Notes on a minibinder for a bacterial (2Fe-2S)-binding protein

An aspartate on a short helix, with methionine, threonine and isoleucine side chains nearby, marks one end of the binding site on this bacterial (2Fe-2S)-binding protein. From there the site runs past an acidic loop to a helix bearing both positive and negative charges. All structures here are modeled, so every effect on binding is a prediction and not a measurement.

Target sequence: MRIKLTLNSKQQELDLNGNETLLEVIRDHLKLTGTKSSCDEAECGSCTVIINGRSALSCITMACDCDGASVETIEGLSSGDELHPIQQAFLDKGAVQCGFCTPGMIMSSKALLDNNPKPSHEEIKRSLDGNLCRCACYQKIFEAVDTAAKKMA

Starting binder sequence: PGPYAKYYEIFKDSPEAMQVFEMMEMMRTTFEFMVQKRKEKGKDPKKVKQLEKLIERLDKLVEELAKGPDSPKVIEEVREKLREILKEAKRILA

A model of the two together, with the target as the first chain:
């Protein structure tokens, strides 16, 4: 089947078998490998993307249901050599160790800040509670999100 | 806020349960998205009903977690039931 979706502000047409997940299409068909797959069972949040302005699990979303939808991935945040303020804040605060959880954390943070530009600390924690970080750098991540929010305000 | 907003106070001091709860919320949002897209196209009404039943099972599972948010046994039982819900969703959508 053929679908059209907007990926990182650019329209894409895709020929699908009908059973592909959005994660498979992003990584394998479109070769956008910044979105990670850790569990594939909705347990870790590493596959988080933004669909129609809301964070979503790409590993359990059917790609055929994204026809006419707007999808954002980590690759769409930077412009040329410039990082998104959230990406820069993660680097400046040292909120990146192994980097596997980082794309999902950044995308959840983007969804938060798009809808709540001045979040409290508890709102930051809540937005990221579905994203596991095995490197235990949560405090640095929370500081990075707070810093990015202030720069973007 | 979502249909689960009232549970935040229950889970806020239980980090393992909070992580599972937030995953259930994201899973619910994903299922609702797929249900809405299929209804808009008038497609697969039987699968839509099956997915809506999975949403009902998620809602009950959040209530189960809320009854024992500090119990490792309850948390693991909820995780297993989530895996079953996901497996059934994949079967329905295949």

The 94-residue binder lays helix 2 across the site, while helix 4 meets the target's acidic loop at Asp40, Glu41 and Glu43, and helix 1 reaches target Glu122 and Arg126. Each mutant is made from, and compared with, the baseline, meaning the best design so far.

Mutant 1. If Arg83Glu and Lys90Ile are introduced, the predicted verdict for binding is impairment. On binder helix 4, Arg83 forms salt bridges with target Glu41 and Glu43, and Lys90 hydrogen-bonds to the backbone of target Asp40. The mutant cannot be placed reliably, but removing positive charges and adding a negative one probably suits this acidic loop poorly. The starting design remains the baseline.

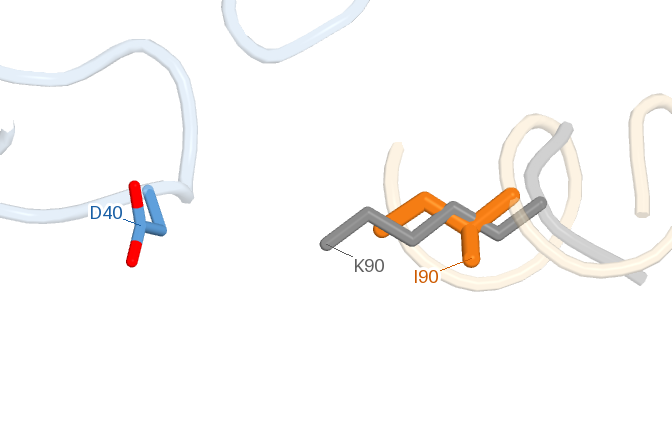
Lys90Ile near target Asp40, laid onto the earlier pose, with the old side chain gray, the new one orange and the target blue. Here and below, any dashes link polar atoms that lie close in one sampled model; the text counts only contacts that most of the models share.

Mutant 2. One would expect the variant with Gln19Arg and Lys43Arg to bind far more tightly than the baseline. On binder helix 2, Arg19 keeps the glutamine's hydrogen bond to the target Glu43 backbone and its contact with target Leu132, and adds a bond to the target Asp129 backbone. In the binder loop, Lys43 has no lasting partner, whereas Arg43 forms a salt bridge with target Asp65. Arginine's reach and broad charged group plausibly help at both sites, although their shares cannot be separated here. Both mutations are carried forward, despite some lost packing against target Leu57 and Ile60.

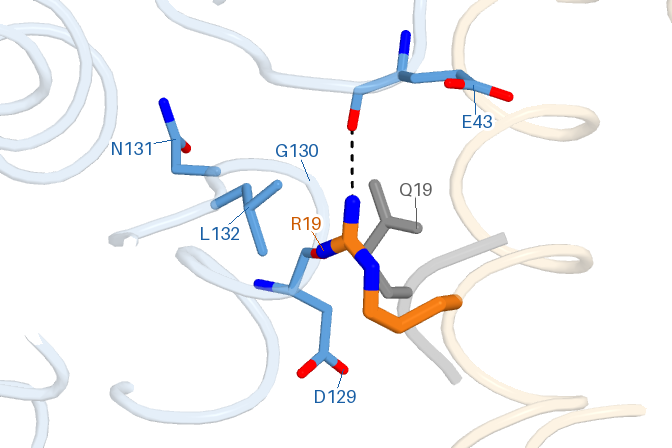
Gln19Arg with target Glu43, Asp129, Gly130, Asn131 and Leu132.

Mutant 3. On the matter of Arg83Phe and Lys90Asn, predicted binding suffers badly. Binder Arg83 only grazes target Glu43 in this baseline, while Lys90 still bonds to the target Asp40 backbone. No trustworthy pose emerges; the neutral replacements may simply offer the acidic loop too little attraction. Neither is kept.

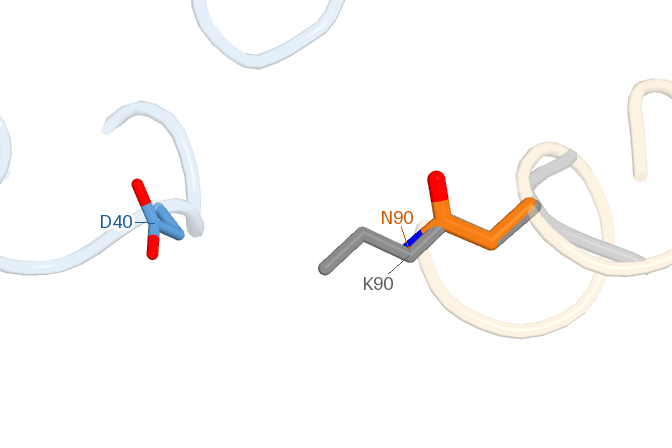
Lys90Asn near target Asp40, laid onto the earlier pose.

Mutant 4. As a result of Glu22Thr, predicted affinity increases. Glu22, on binder helix 2, forms a salt bridge with target Arg126 but also sits close to the negative charge of target Asp129. The small, neutral threonine gives up the bridge and still rests against Asp129, and elsewhere binder Arg83 regains its pairing with target Glu41. Relief of repulsion appears to be worth more than the lost attraction. This mutant becomes the baseline.

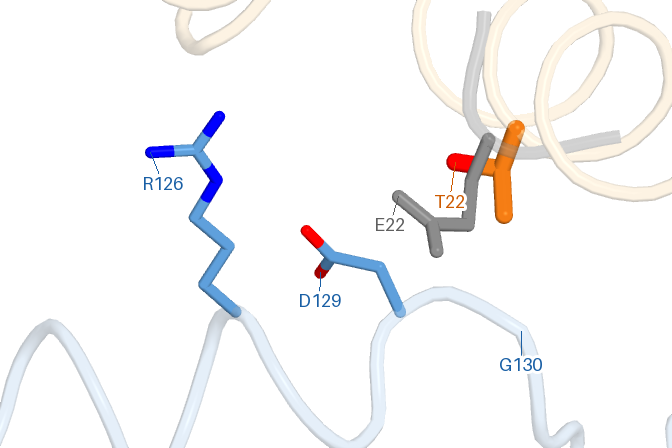
Glu22Thr with target Arg126, Asp129 and Gly130.

Mutant 5. If Arg38Val and Leu93Ile are introduced, the computed verdict is severe impairment. Binder Arg38, on helix 2, lies against target Asp65 in a salt bridge, and binder Leu93, on helix 4, contacts target Met62. Valine cannot supply that bridge, and both replacements are beta-branched, which helices generally disfavor. With the mutant's placement uncertain, these remain possible reasons only. The baseline stands.

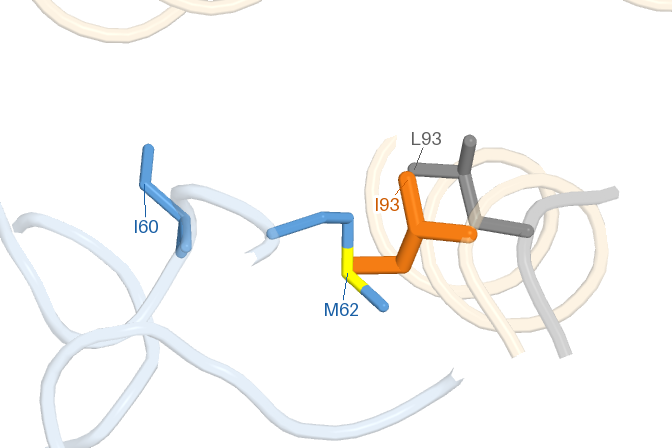
Leu93Ile near target Ile60 and Met62, laid onto the earlier pose.

Mutant 6. One would expect the variant with Ala5Ile, Phe33Tyr and Arg38Lys to bind far more weakly than the baseline. Position 5 on binder helix 1 hardly engages the target either way. On helix 2, Tyr33 keeps the phenylalanine's contacts with target Ile51 and Thr61, but trades packing against target Asp65 and Cys66 for a bond to the Asp65 backbone. Binder Lys38 preserves its Asp65 salt bridge, while binder Arg43 loses its own and Lys90 releases target Asp40. No single mutation can be blamed, and all are dropped.

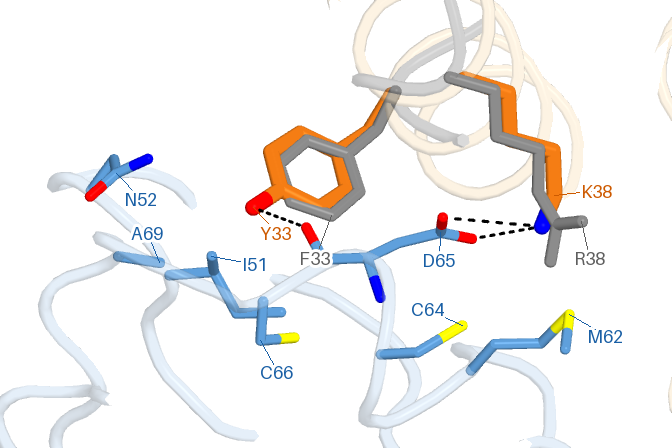
Phe33Tyr and Arg38Lys with target residues including Ile51, Met62, Asp65 and Cys66.

Mutant 7. As for Arg38Met, Leu93Phe and Ala94Ile, modeled binding suffers heavily. Methionine removes the charge that pairs binder position 38 with target Asp65. The other mutations add bulk at the binder's C-terminus, where Leu93 meets target Met62 and Ala94 brushes target Asn19. Without a dependable pose, lost charge cannot be distinguished from crowding. The baseline is unchanged.

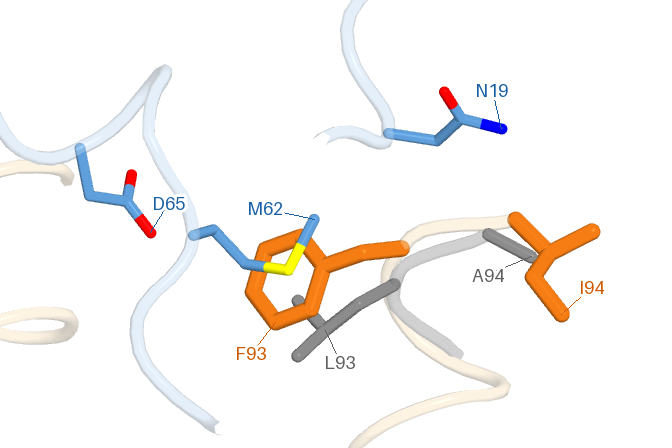
Leu93Phe and Ala94Ile with target Asn19, Met62 and Asp65.

Mutant 8. As a result of Phe33Arg, computed affinity decreases sharply. Binder Phe33 covers a patch formed by target Ile51, Thr61, Asp65 and Cys66. Arginine engages only Asp65, through packing and a backbone hydrogen bond, and neighboring binder residues Thr30, Met34 and Arg38 also lose packing. The patch seems to need a broad nonpolar face, even with an acid beside it. Phe33 stays.

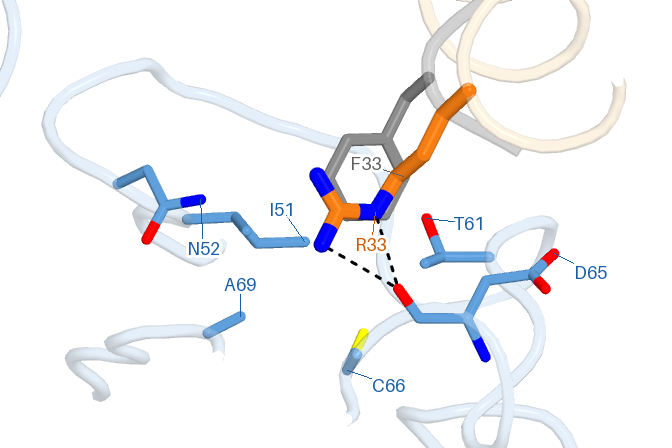
Phe33Arg with target residues including Ile51, Thr61, Asp65 and Cys66.

Mutant 9. If Arg43Lys and Arg83Asn are introduced, the prediction is a large loss of binding. Binder Lys43 fails to hold the salt bridge to target Asp65, and binder Asn83 only skims target Glu41, where arginine forms an ion pair. Extra packing by binder Thr22 and Met23 apparently cannot make up for these combined losses. Both arginines remain.

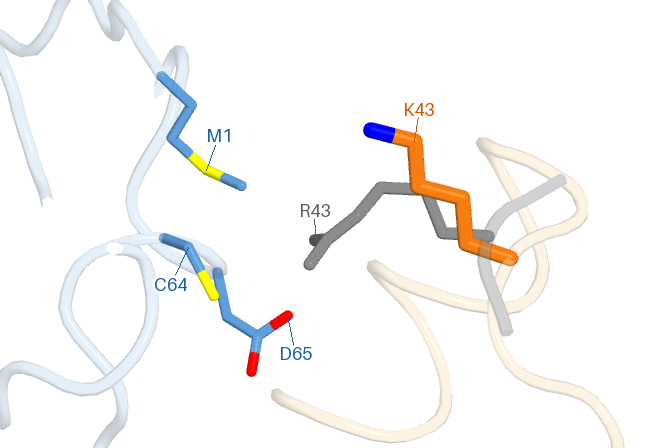
Arg43Lys with target Met1, Cys64 and Asp65.

Mutant 10. One would expect the variant with Met27Asn and Lys37Tyr to hold the target much more weakly. Along binder helix 2, Met27 touches target Ala42, while Lys37 lies across target Asp65 and bonds to the target Asp67 backbone. The model finds no convincing arrangement for the mutant, so the cost could lie in the lost nonpolar contact, the lost charge or both. Neither mutation is retained.

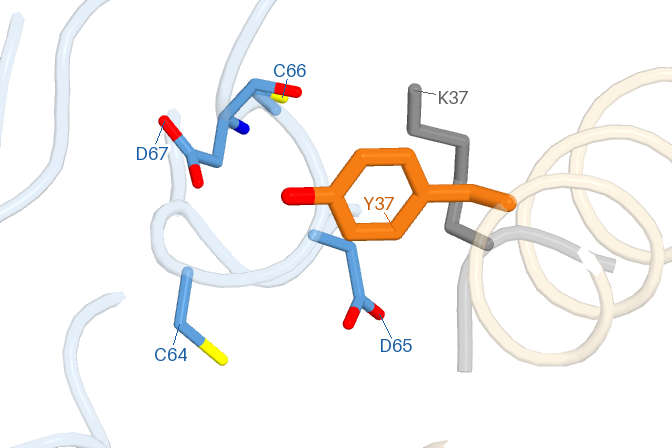
Lys37Tyr with target Cys64, Asp65, Cys66 and Asp67.

Mutant 11. On the matter of Arg19Tyr, predicted binding suffers greatly. The tyrosine bonds to the backbones of target Glu43 and Cys44 and packs against target Glu43 and Leu132, so it is well engaged. However, the link to the target Asp129 backbone disappears, as does the bridge from binder Arg83 to target Glu41. A positive group spanning Glu43 and Asp129 probably matters more than added packing. Arg19 stays.

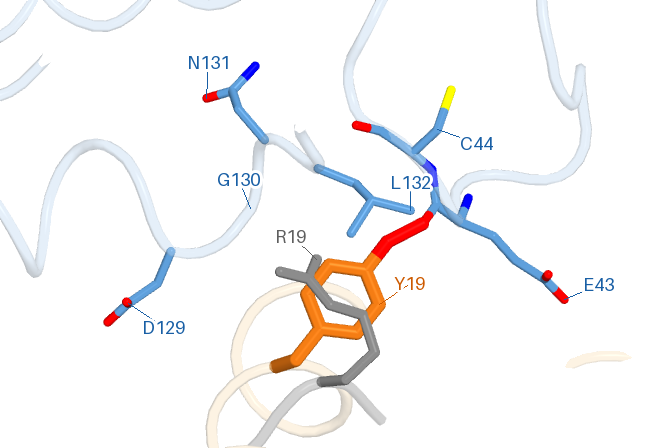
Arg19Tyr with target residues including Glu43, Cys44, Asp129 and Leu132.

Mutant 12. As a result of Arg19Met, expected affinity falls steeply. Methionine nestles against target Cys44 and Leu132 but makes none of the arginine's backbone hydrogen bonds. Binder Arg79 and Arg83 also lose their respective salt bridges to target Glu43 and Glu41. A long side chain without a charged, hydrogen-bonding tip thus seems insufficient here, and the baseline holds.

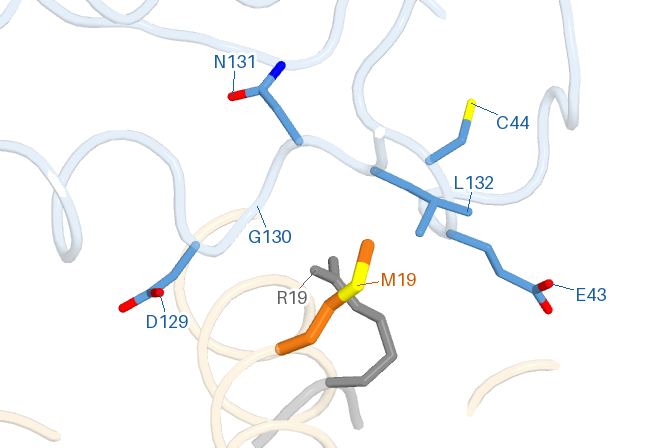
Arg19Met with target residues including Glu43, Cys44, Asp129 and Leu132.

Mutant 13. If Tyr8Lys and Arg43Tyr are introduced, the modeled verdict is strong impairment. Tyr8, on binder helix 1, bonds to target Glu122 and leans on target Arg126, whereas lysine scarcely reaches Arg126 and may be repelled by it. Binder Tyr43 finds no steady partner in place of target Asp65. The binder also shifts and loses salt bridges to the acidic loop. Either mutation could be responsible, and both are set aside.

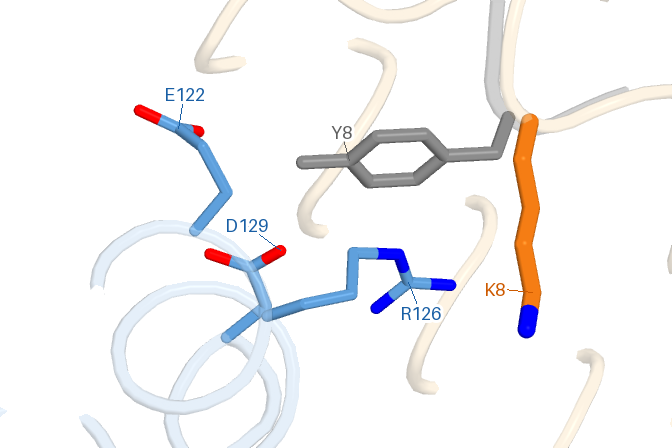
Tyr8Lys with target Glu122, Arg126 and Asp129.

Mutant 14. One would expect the Phe33Ile variant to bind far less tightly than the baseline. Isoleucine makes only glancing contact with target Ile51 and Asp65 and none with target Thr61 or Cys66, and binder Arg79 and Arg83 lose their salt bridges. Hydrophobicity alone appears inadequate at this position, which likely depends on the reach and flat shape of the ring. Phe33 is retained.

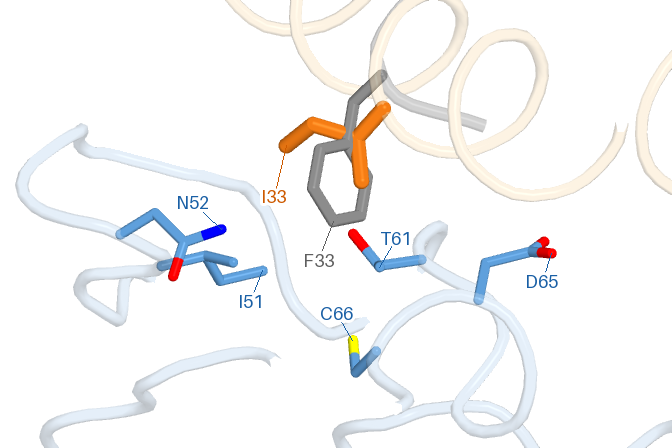
Phe33Ile with target Ile51, Asn52, Thr61, Asp65 and Cys66.

Mutant 15. With Lys90Glu, computed binding suffers severely. Binder Lys90 donates a hydrogen bond to the target Asp40 backbone, which glutamate cannot do, and only a faint contact remains. The bridge from binder Arg79 to target Glu43 goes too. This mutation isolates position 90, where the lost bond and a negative charge facing the acidic loop probably both count. Lys90 stays.

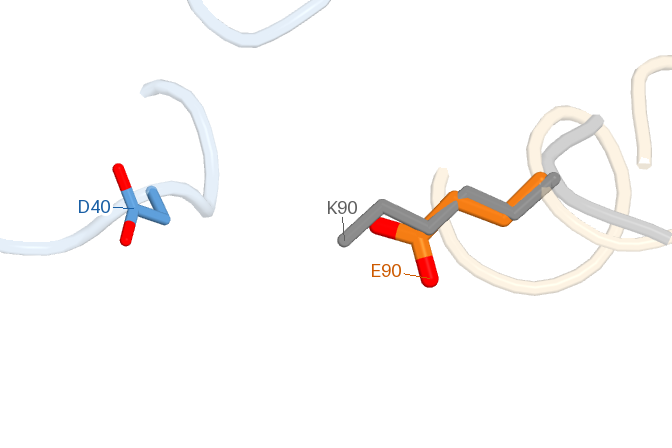
Lys90Glu with target Asp40.

Mutant 16. As a result of Arg19Asn, Met34Leu and Leu86Ser, predicted affinity drops a long way. In the baseline, binder Arg19 links the target Glu43 and Asp129 backbones, Met34 contacts target Met62 and Asp65, and Leu86 on helix 4 contacts target Glu41 and Ile60. Each replacement has less reach, but the mutant's pose is too uncertain to show which matters. None is carried forward.

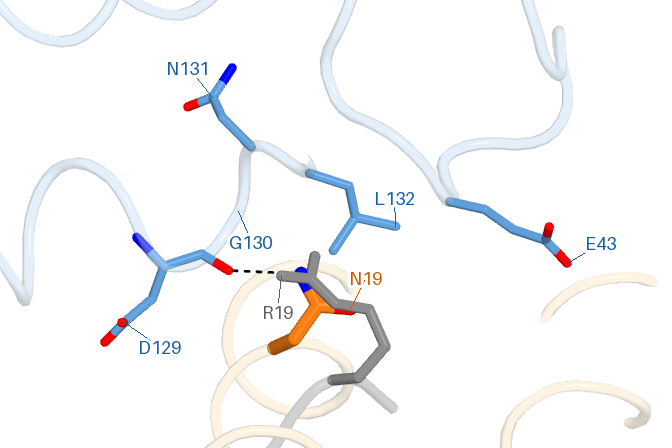
Arg19Asn with target Glu43, Asp129, Gly130, Asn131 and Leu132.

Mutant 17. If Val35Ala, Lys37Arg and Leu82Arg are introduced, the predicted verdict is improvement. Binder Arg37 keeps the lysine's contacts and adds a hydrogen bond to the target Asp65 backbone. On helix 4, where Leu82 has no stable contact, Arg82 bonds to the target Glu41 backbone and pairs with target Glu43, which binder Arg79 gives up. Binder position 35 stays clear of the target, and Met34 gains packing against target Thr61. The arginines are the likeliest contributors, though neither is tested alone. All three mutations are kept.

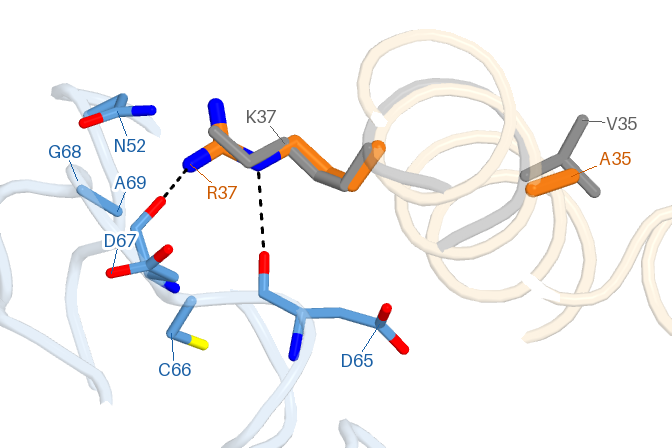
Lys37Arg and Val35Ala with target residues including Asp65, Cys66 and Asp67.

Mutant 17 is the best design overall, with a confidently modeled interface and far better predicted binding than the start. It carries Gln19Arg, Glu22Thr, Val35Ala, Lys37Arg, Lys43Arg and Leu82Arg.

Final binder sequence: PGPYAKYYEIFKDSPEAMRVFTMMEMMRTTFEFMAQRRKEKGRDPKKVKQLEKLIERLDKLVEELAKGPDSPKVIEEVREKRREILKEAKRILA

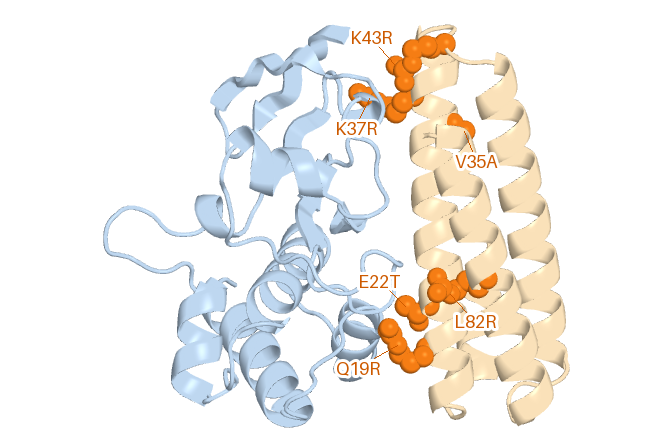
The final complex, with the target pale blue, the binder pale orange and the side chains that differ from the start as orange spheres.

Against this target, the predictions favor a largely nonpolar helix face bordered by long, positive side chains. Binder Phe33 covers the patch at target Ile51 and Thr61, while binder Met26, Thr30, Met34, Leu86 and Leu93 pack along the target from Leu57 to Met62. Binder position 19 does best with arginine, which joins the target Glu43 and Asp129 backbones, and position 22 with a small, neutral threonine. Binder Arg37, Arg38, Lys41 and Arg43 surround target Asp65 and Asp67, and binder Arg82 and Lys90 hold the acidic loop. The evidence is firmest at binder positions 19, 22, 33 and 90, where single mutations isolate the effect.

The predictions disfavor glutamate at binder positions 22 and 90, uncharged replacements for Arg19, and a smaller or charged side chain in place of Phe33. Combined mutations that strip positive charge from around target Asp65 or the acidic loop also fare poorly.